The starting design is a 68-residue helical minibinder that lays its second and third helices across the strands and loops of an RNA methyltransferase from Bacteroidota. Every structure described here is a computed model, and every outcome is a prediction drawn from such models.

Target sequence (possibly a single domain): MAYDHLLASRIGNLLTLKNVDFTEKDMMGGRIFQVDGKMLCGIHLDKRYGDHLLMARVGEVAYPQALAMDVCLPMDFTGRPMKGYVFVTPAGFVDDDSLGYWLDQCLVFNPLAKASKK

Starting binder: MSFEEELDRMMRELVRVLARKFGVDEEELLRNVKEYMDMATGGMSEDDIRGLLRWFMRQVRDYLESQQ

Co-folded model of the target and the binder:
């Protein structure tokens, strides 16, 4: 299986402890966590990096500070970083405090995120 | 042609190529890709949406290759 099931369990457990209503879905080798029908974060195995990355939707306000952190990589798809999203490397979620930090950043942004479709 | 129509054409073409190459159900794969894009792209620019689609389709390809 492509995504890290232990990381998925850690995310789910922390969201439950934070009293968050969420859903999860497998997406062809990745795992996506949703709140209010919008992507909160996701787990993807990155072949180039060689490990699982946390895709964190932090929004444009938090993006510059998040990207400045050593544990974050830009989502650079054709030489253009996608503002508002970062990949967090495993060093950035090594324990529940650090993983919880990223979940909180995502949770702050999530009510502001626009749904793509009705 | 609208952006929504362009995106639909891109998704269908990429999905068709992978579905044929790896022997997976095309309509099921298309449904999964559309769902991912719907939940992931609210508020993005058109260029960012195109980039995310191409990135996601590479992740799908890598996953399908790993199953062979």
């Amino acid at each position: 299986m492509a995504y890290d099931h232990l990381l998925a369990s850690r995310i789910g457990n922390l969201l439950t402890l934070k009293n968050v209503d969420f859903t999860e879905k497998d997406m062809m080798g990745g795992r996506i966590f949703q709140v209010d029908g919008k992507m909160l974060c996701g787990i993807h195995l990155d072949k180039r990096y060689g490990d699982h990355l946390l895709m964190a939707r932090v929004g444009e306000v938090a993006y510059p500070q998040a990207l400045a952190m050593d544990v974050c990589l830009p989502m650079d798809f054709t030489g253009r970083p996608m503002k508002g999203y970062v990949f967090v490397t495993p060093a950035g979620f090594v324990d529940d405090d650090s993983l919880g930090y990223w979940l909180d950043q995502c949770l702050v942004f999530n009510p502001l995120a626009k749904a793509s479709k009705k | 042609m609208s952006f929504e129509e362009e995106l639909d054409r891109m998704m269908r073409e990429l999905v068709r190529v992978l579905a044929r190459k790896f022997g997976v159900d095309e309509e099921e794969l298309l449904r999964n890709v559309k769902e991912y894009m719907d939940m992931a792209t609210g508020g993005m620019s058109e260029d960012d949406i195109r980039g995310l689609l191409r990135w996601f389709m590479r992740q799908v390809r890598d996953y399908l290759e790993s199953q062979q």

On the binder's helix 2, Tyr36 rests against target Met27, Ile32 and Met39, and Glu35 forms a salt bridge with target Lys25. The binder's own Met39 makes a backbone-to-backbone hydrogen bond with target Met39. On helix 3, Trp55 lies against target His44, Met55, Phe77 and Phe87, while binder Phe56, Val60 and Tyr63 cover the target's stretch from Met27 to Gly29.

Each mutant is made from, and compared with, the incumbent, meaning the best design so far. All substitutions are in the binder.

## Mutant 1: positions 38 and 52

With proline in place of Asp38 and glutamine in place of Leu52, predicted binding is greatly reduced. In the incumbent, Asp38 bonds with target Ser116 and Lys117, and Leu52 leans on target Met82. The mutant cannot be placed reliably on the target. Proline may disrupt helix 2 and glutamine may spoil a nonpolar contact, but their effects cannot be separated.

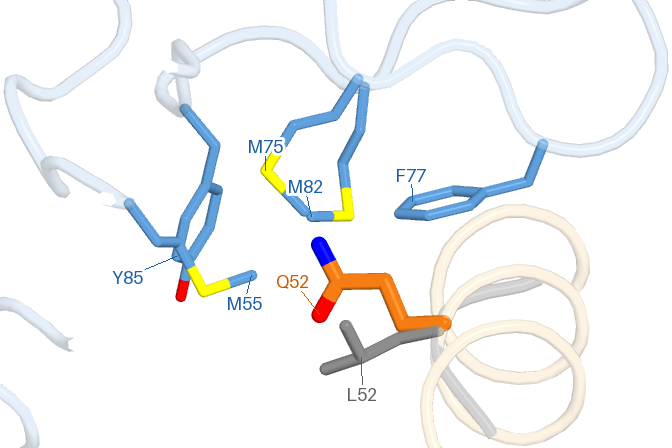
Glutamine (orange) in place of Leu52 (gray), overlaid on the earlier pose, with target residues including Met55, Phe77 and Met82 (blue). Dashes in these pictures mark polar contacts in a single prediction; some don't hold up in repeat predictions, and the text doesn't count them.

## Mutant 2: position 63

Arginine in place of Tyr63 ranks far worse. The tyrosine covers target Ala2, Met28 and Gly29, and the mutant has no dependable binding orientation. A flexible, charged side chain is probably a poor replacement for a ring on this largely nonpolar patch.

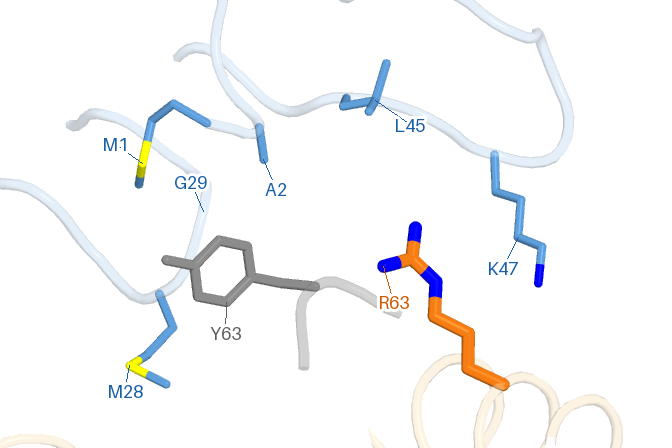
Arginine in place of Tyr63, overlaid on the earlier pose near target Ala2, Met28 and Gly29.

## Mutant 3: positions 29 and 65

Lysine in place of both Leu29 and Glu65 makes the modelled interaction much weaker. Leu29, on helix 2, sits against target Met28, whereas Glu65, on helix 3, only grazes target Lys47. The mutant's placement is too uncertain to show new contacts. Losing the leucine's hydrophobic contact is a plausible cause, though neither substitution is tested alone.

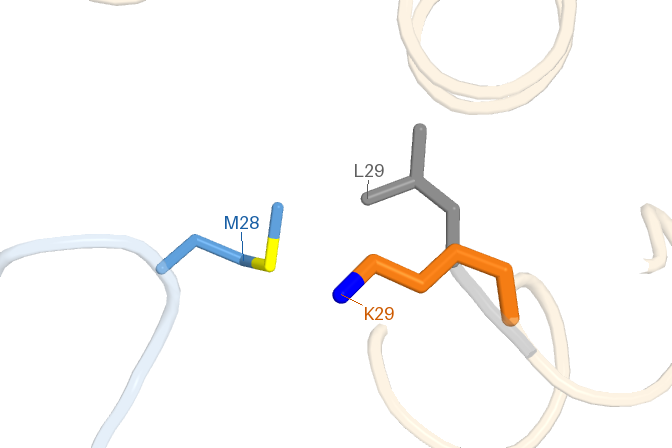
Lysine in place of Leu29, overlaid on the earlier pose beside target Met28.

## Mutant 4: position 36

The mutant with tryptophan in place of Tyr36 is predicted to bind far worse. Tyrosine fits among target Met27, Ile32 and Met39, but with tryptophan no trustworthy arrangement emerges. Both are aromatic, so the double ring may simply be too large.

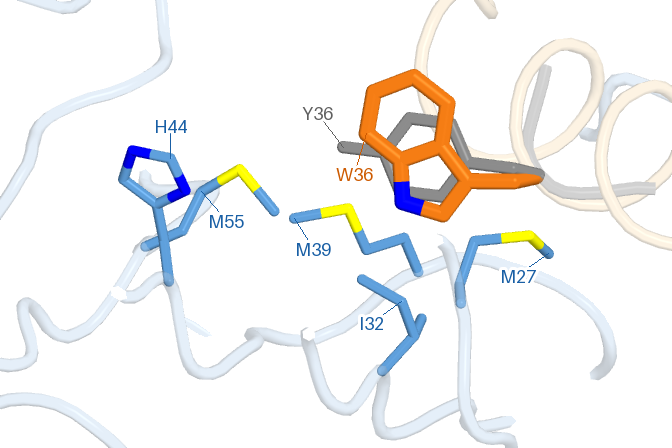
Tryptophan in place of Tyr36, with target Met27, Ile32 and Met39.

## Mutant 5: position 41

Serine in place of Thr41 improves predicted binding, and this mutant becomes the incumbent. Threonine, at the end of helix 2, hydrogen-bonds to target Ser116, while serine only brushes that residue. The contacts do not explain the gain.

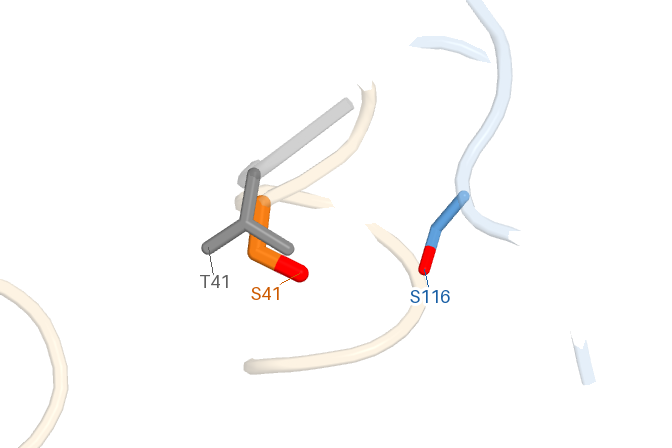
Serine in place of Thr41, beside target Ser116.

## Mutant 6: position 63

Arginine in place of Tyr63, now alongside Ser41, ranks worse. In this incumbent the tyrosine lies over target Met28 and Gly29, whereas arginine meets target Ala2 and Met28. Arginine can therefore reach the patch, but a flat ring probably covers it better.

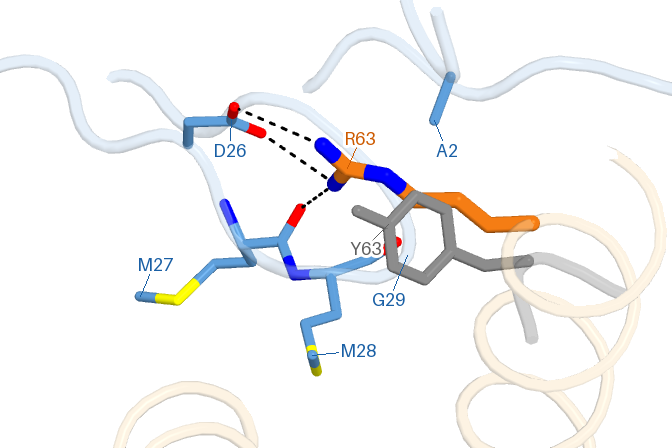
Arginine in place of Tyr63, with target Ala2, Met28 and Gly29.

## Mutant 7: position 48

With histidine in place of Asp48, predicted binding is essentially unchanged, so the incumbent stays. Either side chain reaches from helix 3 to target Met82, although binder Glu35 loses contact with target Met27 in the mutant. The negative charge at position 48 seems dispensable.

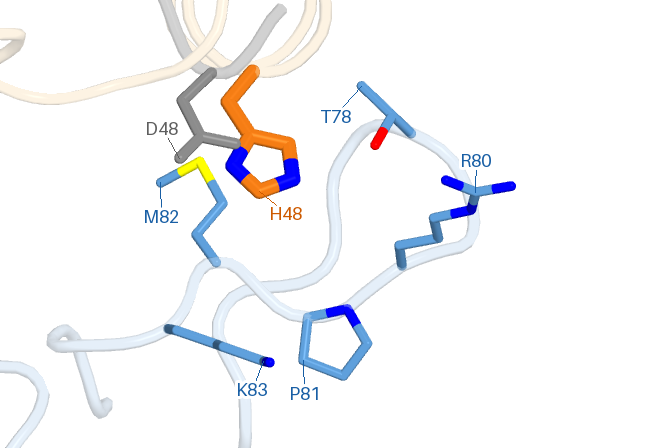
Histidine in place of Asp48, near target Arg80, Pro81 and Met82.

## Mutant 8: positions 29 and 36

Isoleucine in place of Leu29, together with arginine in place of Tyr36, is inferior by the score. Isoleucine keeps the contact with target Met28. Arginine stays against target Met27 and hydrogen-bonds to the backbone of target Met28, but gives up target Ile32. Binder Phe56 also parts from target Met28. The new bond may not repay the lost nonpolar packing, though isoleucine could share the blame.

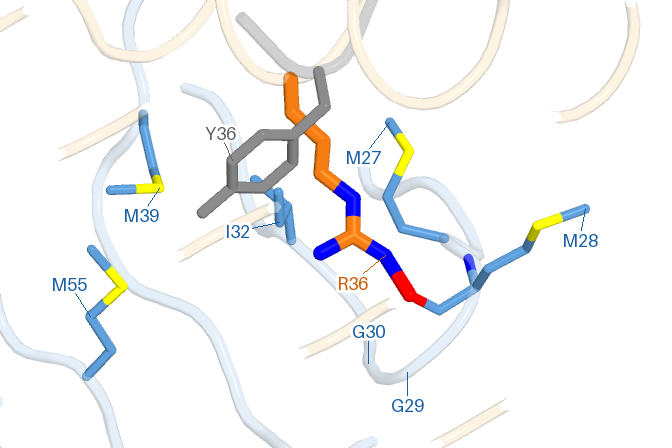
Arginine in place of Tyr36, with target Met27, Met28 and Ile32.

## Mutant 9: positions 37 and 40

Glutamine in place of Met37 and tyrosine in place of Ala40 greatly reduce predicted binding. Position 37 loses a faint contact with target Ser116. Where alanine meets target Met39, tyrosine also reaches target Ile32 and Met55, with a backbone hydrogen bond to target Tyr85. Binder Asp62 gains a salt bridge to target Lys47. However, binder Leu29 and Asn32 leave target Met28, and binder Glu35 leaves target Met27, suggesting that the bulky ring levers helix 2 away.

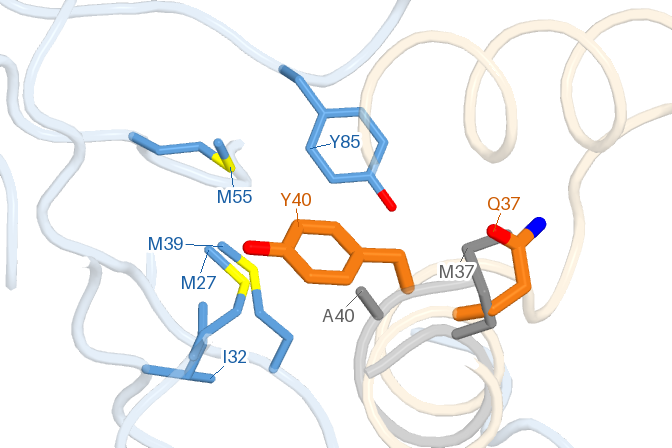
Tyrosine in place of Ala40 and glutamine in place of Met37, with target Ile32, Met39, Met55 and Tyr85.

## Mutant 10: position 35

Asparagine in place of Glu35 ranks about level with the incumbent and is not kept. Glutamate lies along target Lys25 and Met27 and pairs with the lysine's charge, while the shorter, neutral asparagine just skims target Met27. The salt bridge apparently adds little, as is common where water competes for the charges.

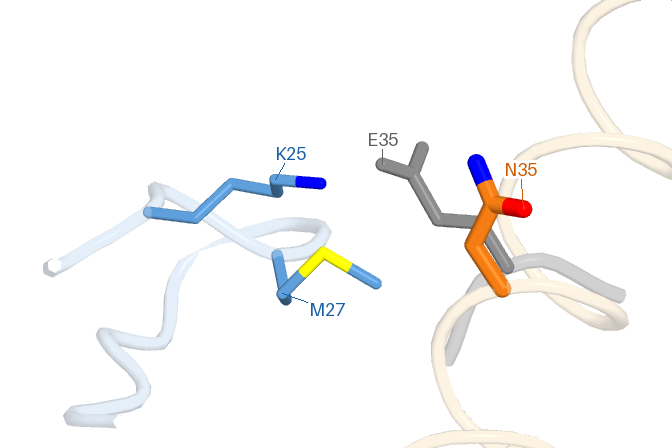
Asparagine in place of Glu35, beside target Lys25 and Met27.

## Mutant 11: positions 36 and 54

With phenylalanine in place of Tyr36 and alanine in place of Arg54, the modelled interaction gets stronger, and both are carried forward. Phenylalanine retains the contacts with target Met27 and Ile32. On helix 3, alanine meets target Phe77, whereas arginine has no lasting partner. Binder Arg58 also gains contact with target Phe77, and binder Met39 with target Met39. Shedding a hydroxyl and a long charged chain may let nonpolar surfaces settle together, but neither substitution can be credited alone.

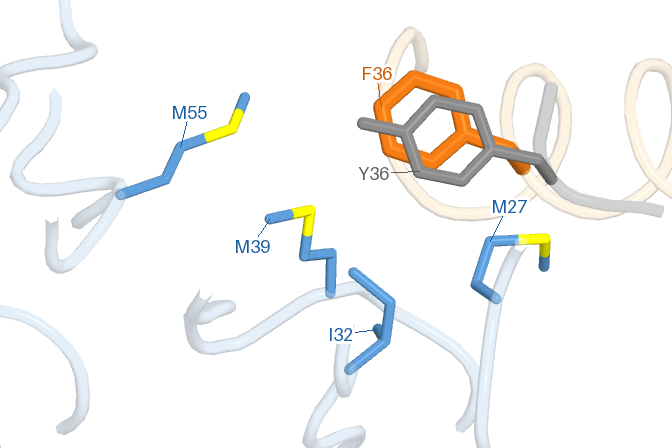
Phenylalanine in place of Tyr36, with target Met27, Ile32, Met39 and Met55.

## Mutant 12: positions 58 and 63

Aspartate in place of Arg58, combined with arginine in place of Tyr63, ranks far worse. Aspartate keeps the contact with target Phe77 and adds a salt bridge to target Arg48. Position 63 retains target Met28 and Gly29 but loses target Ala2. Binder Asp38 gains a backbone hydrogen bond to target Ser116, while the two Met39 residues lose their packing. Arginine at 63 is the likelier culprit, given its results alone, though the aspartate may contribute.

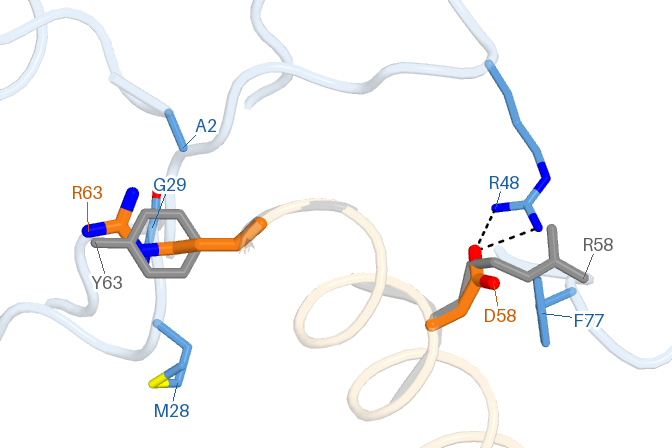
Arginine in place of Tyr63 and aspartate in place of Arg58, with target Met28, Gly29, Arg48 and Phe77.

## Mutant 13: positions 36 and 52

Histidine in place of Phe36 and proline in place of Leu52 give a design predicted to bind far worse. In the incumbent, Phe36 contacts target Met27 and Ile32, and Leu52 contacts target Met82. The mutant's position on the target is unresolved. Proline probably distorts helix 3, and histidine may be too polar for its surroundings.

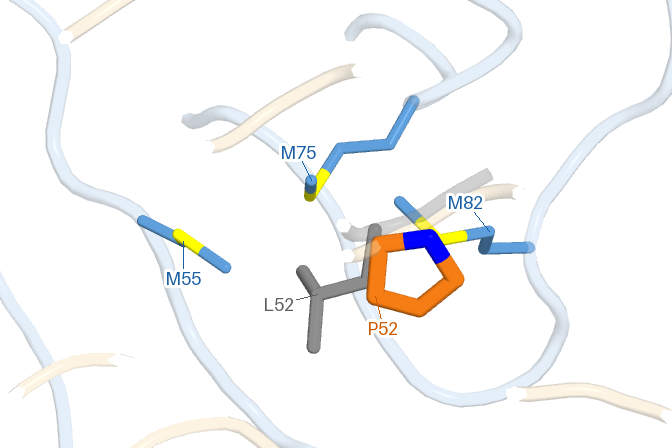
Proline in place of Leu52, overlaid on the earlier pose near target Met55, Met75 and Met82.

## Mutant 14: position 45

Glutamate in place of Ser45 leaves predicted binding about the same, and the incumbent stands. Serine, in the loop between helices 2 and 3, lightly touches target Arg80. Glutamate comes near the like charge of target Glu60, but a loop position may give it enough freedom to ease the repulsion.

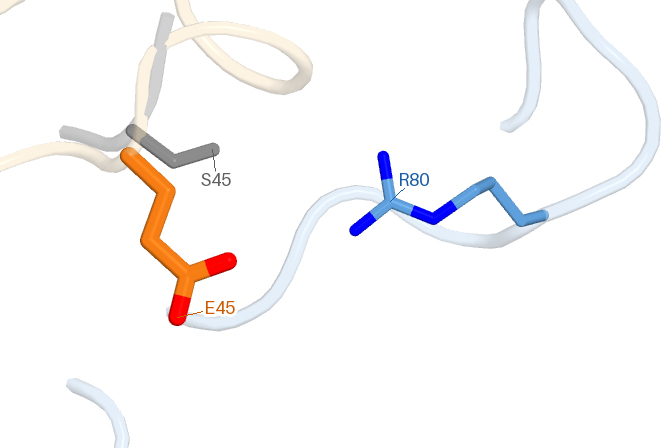
Glutamate in place of Ser45, near target Arg80.

## Mutant 15: position 62

Lysine in place of Asp62 is far inferior by the score. Aspartate rests against target Lys47, whereas lysine finds no stable partner, plausibly because the positive charges repel. The interface also shifts: binder Glu35, Phe56 and Arg58 lose target Met27, Met28 and Phe77 respectively, while binder Phe36 gains target Met39 and binder Gln59 gains target His44.

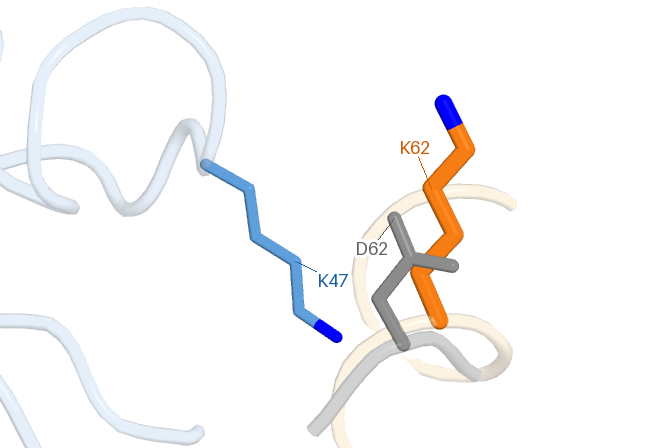
Lysine in place of Asp62, beside target Lys47.

## Mutant 16: position 48

Glycine in place of Asp48 ranks better and enters the incumbent. Aspartate here forms a salt bridge with target Arg80 and contacts target Met82, while glycine only grazes target Pro81 and Met82. Elsewhere, binder Phe36 gains target Met39, and binder Ala40 gains a backbone hydrogen bond to target Arg57. Binder Trp55 trades target Met75 for Thr78, and binder Arg58 leaves target Phe77. Since histidine at this position makes no difference in an earlier incumbent, the benefit may come from removing bulk rather than charge.

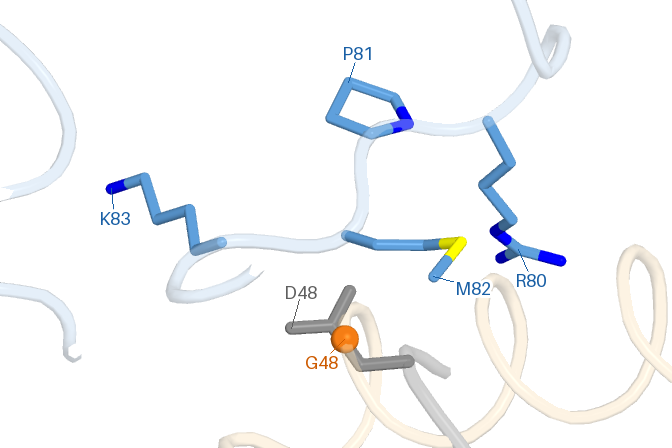
Glycine in place of Asp48, with target Arg80, Pro81, Met82 and Lys83.

## Mutant 17: position 35

With aspartate in place of Glu35, the modelled interaction holds roughly steady, and glutamate is retained. The shorter acid gives up the salt bridge and the contact with target Met27, scarcely reaching target Lys25. Again, those contacts appear expendable.

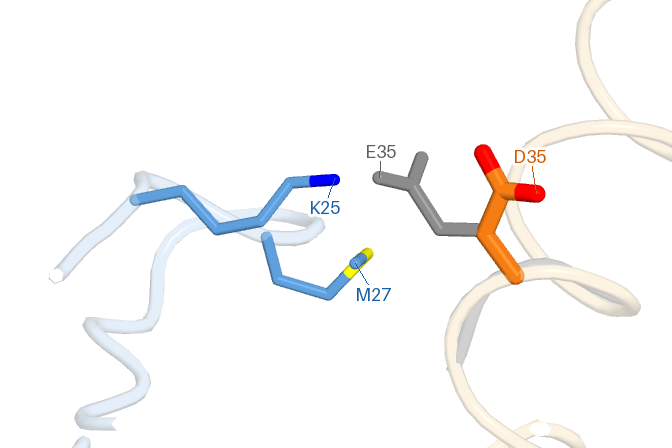
Aspartate in place of Glu35, beside target Lys25 and Met27.

## Mutant 18: position 35

Glutamine in place of Glu35 ranks about the same and is not adopted. It matches glutamate's length, keeps the packing against target Lys25 and Met27, and replaces the salt bridge with a hydrogen bond. Among the polar residues tried here, neither length nor charge seems to matter much.

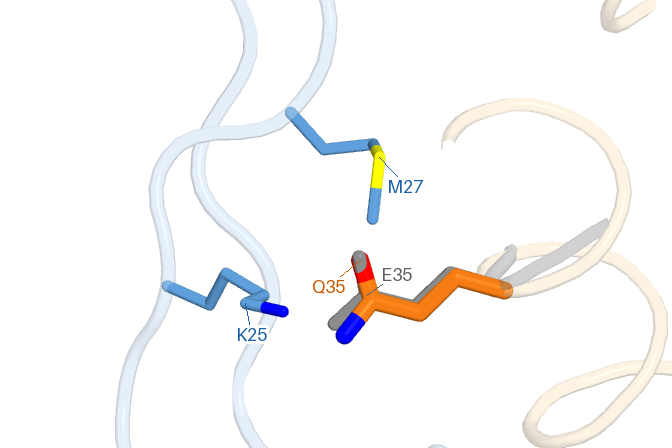
Glutamine in place of Glu35, beside target Lys25 and Met27.

## The final design

The best design overall has phenylalanine in place of Tyr36, serine in place of Thr41, glycine in place of Asp48 and alanine in place of Arg54. It is predicted to bind far better than the starting design, and its interface is modelled with confidence.

Final binder: MSFEEELDRMMRELVRVLARKFGVDEEELLRNVKEFMDMASGGMSEDGIRGLLAWFMRQVRDYLESQQ

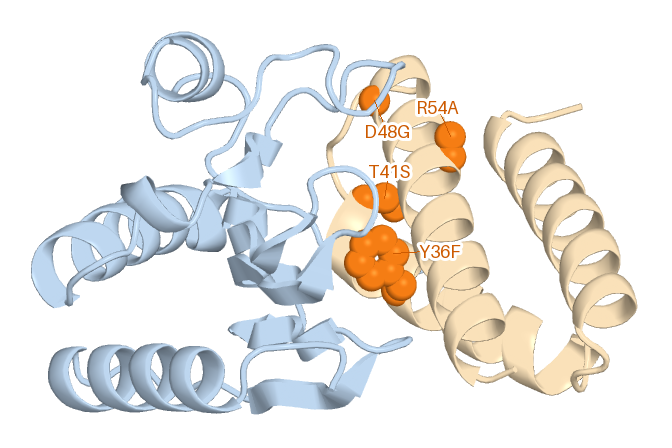
The final complex, with the target pale blue, the binder pale orange and the side chains that differ from the start as orange spheres.

## What this target wants from a binder

The predictions favor nonpolar side chains fitted to the target's methionine-rich surface. Binder Leu29, Phe56, Val60 and Tyr63 surround target Met28, while binder Phe36 and Met39 cover target Ile32 and Met39. Binder Trp55 lies among target His44, Met55, Met82 and Phe87, and the backbone at binder Ala40 and Gly42 hydrogen-bonds to target Arg57. Several of these, including Trp55, are never varied, so their importance is inferred from contacts alone.

Binder position 36 does best with a single, largely nonpolar ring, position 63 with tyrosine over arginine, and position 62 with aspartate over lysine. Small residues are favored at 41 and 48, and possibly at 40 and 54, which are changed only in double mutants. Positions 35 and 45 tolerate the polar alternatives tried.

The predictions argue against tryptophan at 36 and positive charge at 62 or 63. Less directly, they disfavor proline within the contacting helices and charged or strongly polar residues at 29, 36 and 52. Overall, they favor preserving the nonpolar fit of both helices over adding an isolated salt bridge or hydrogen bond.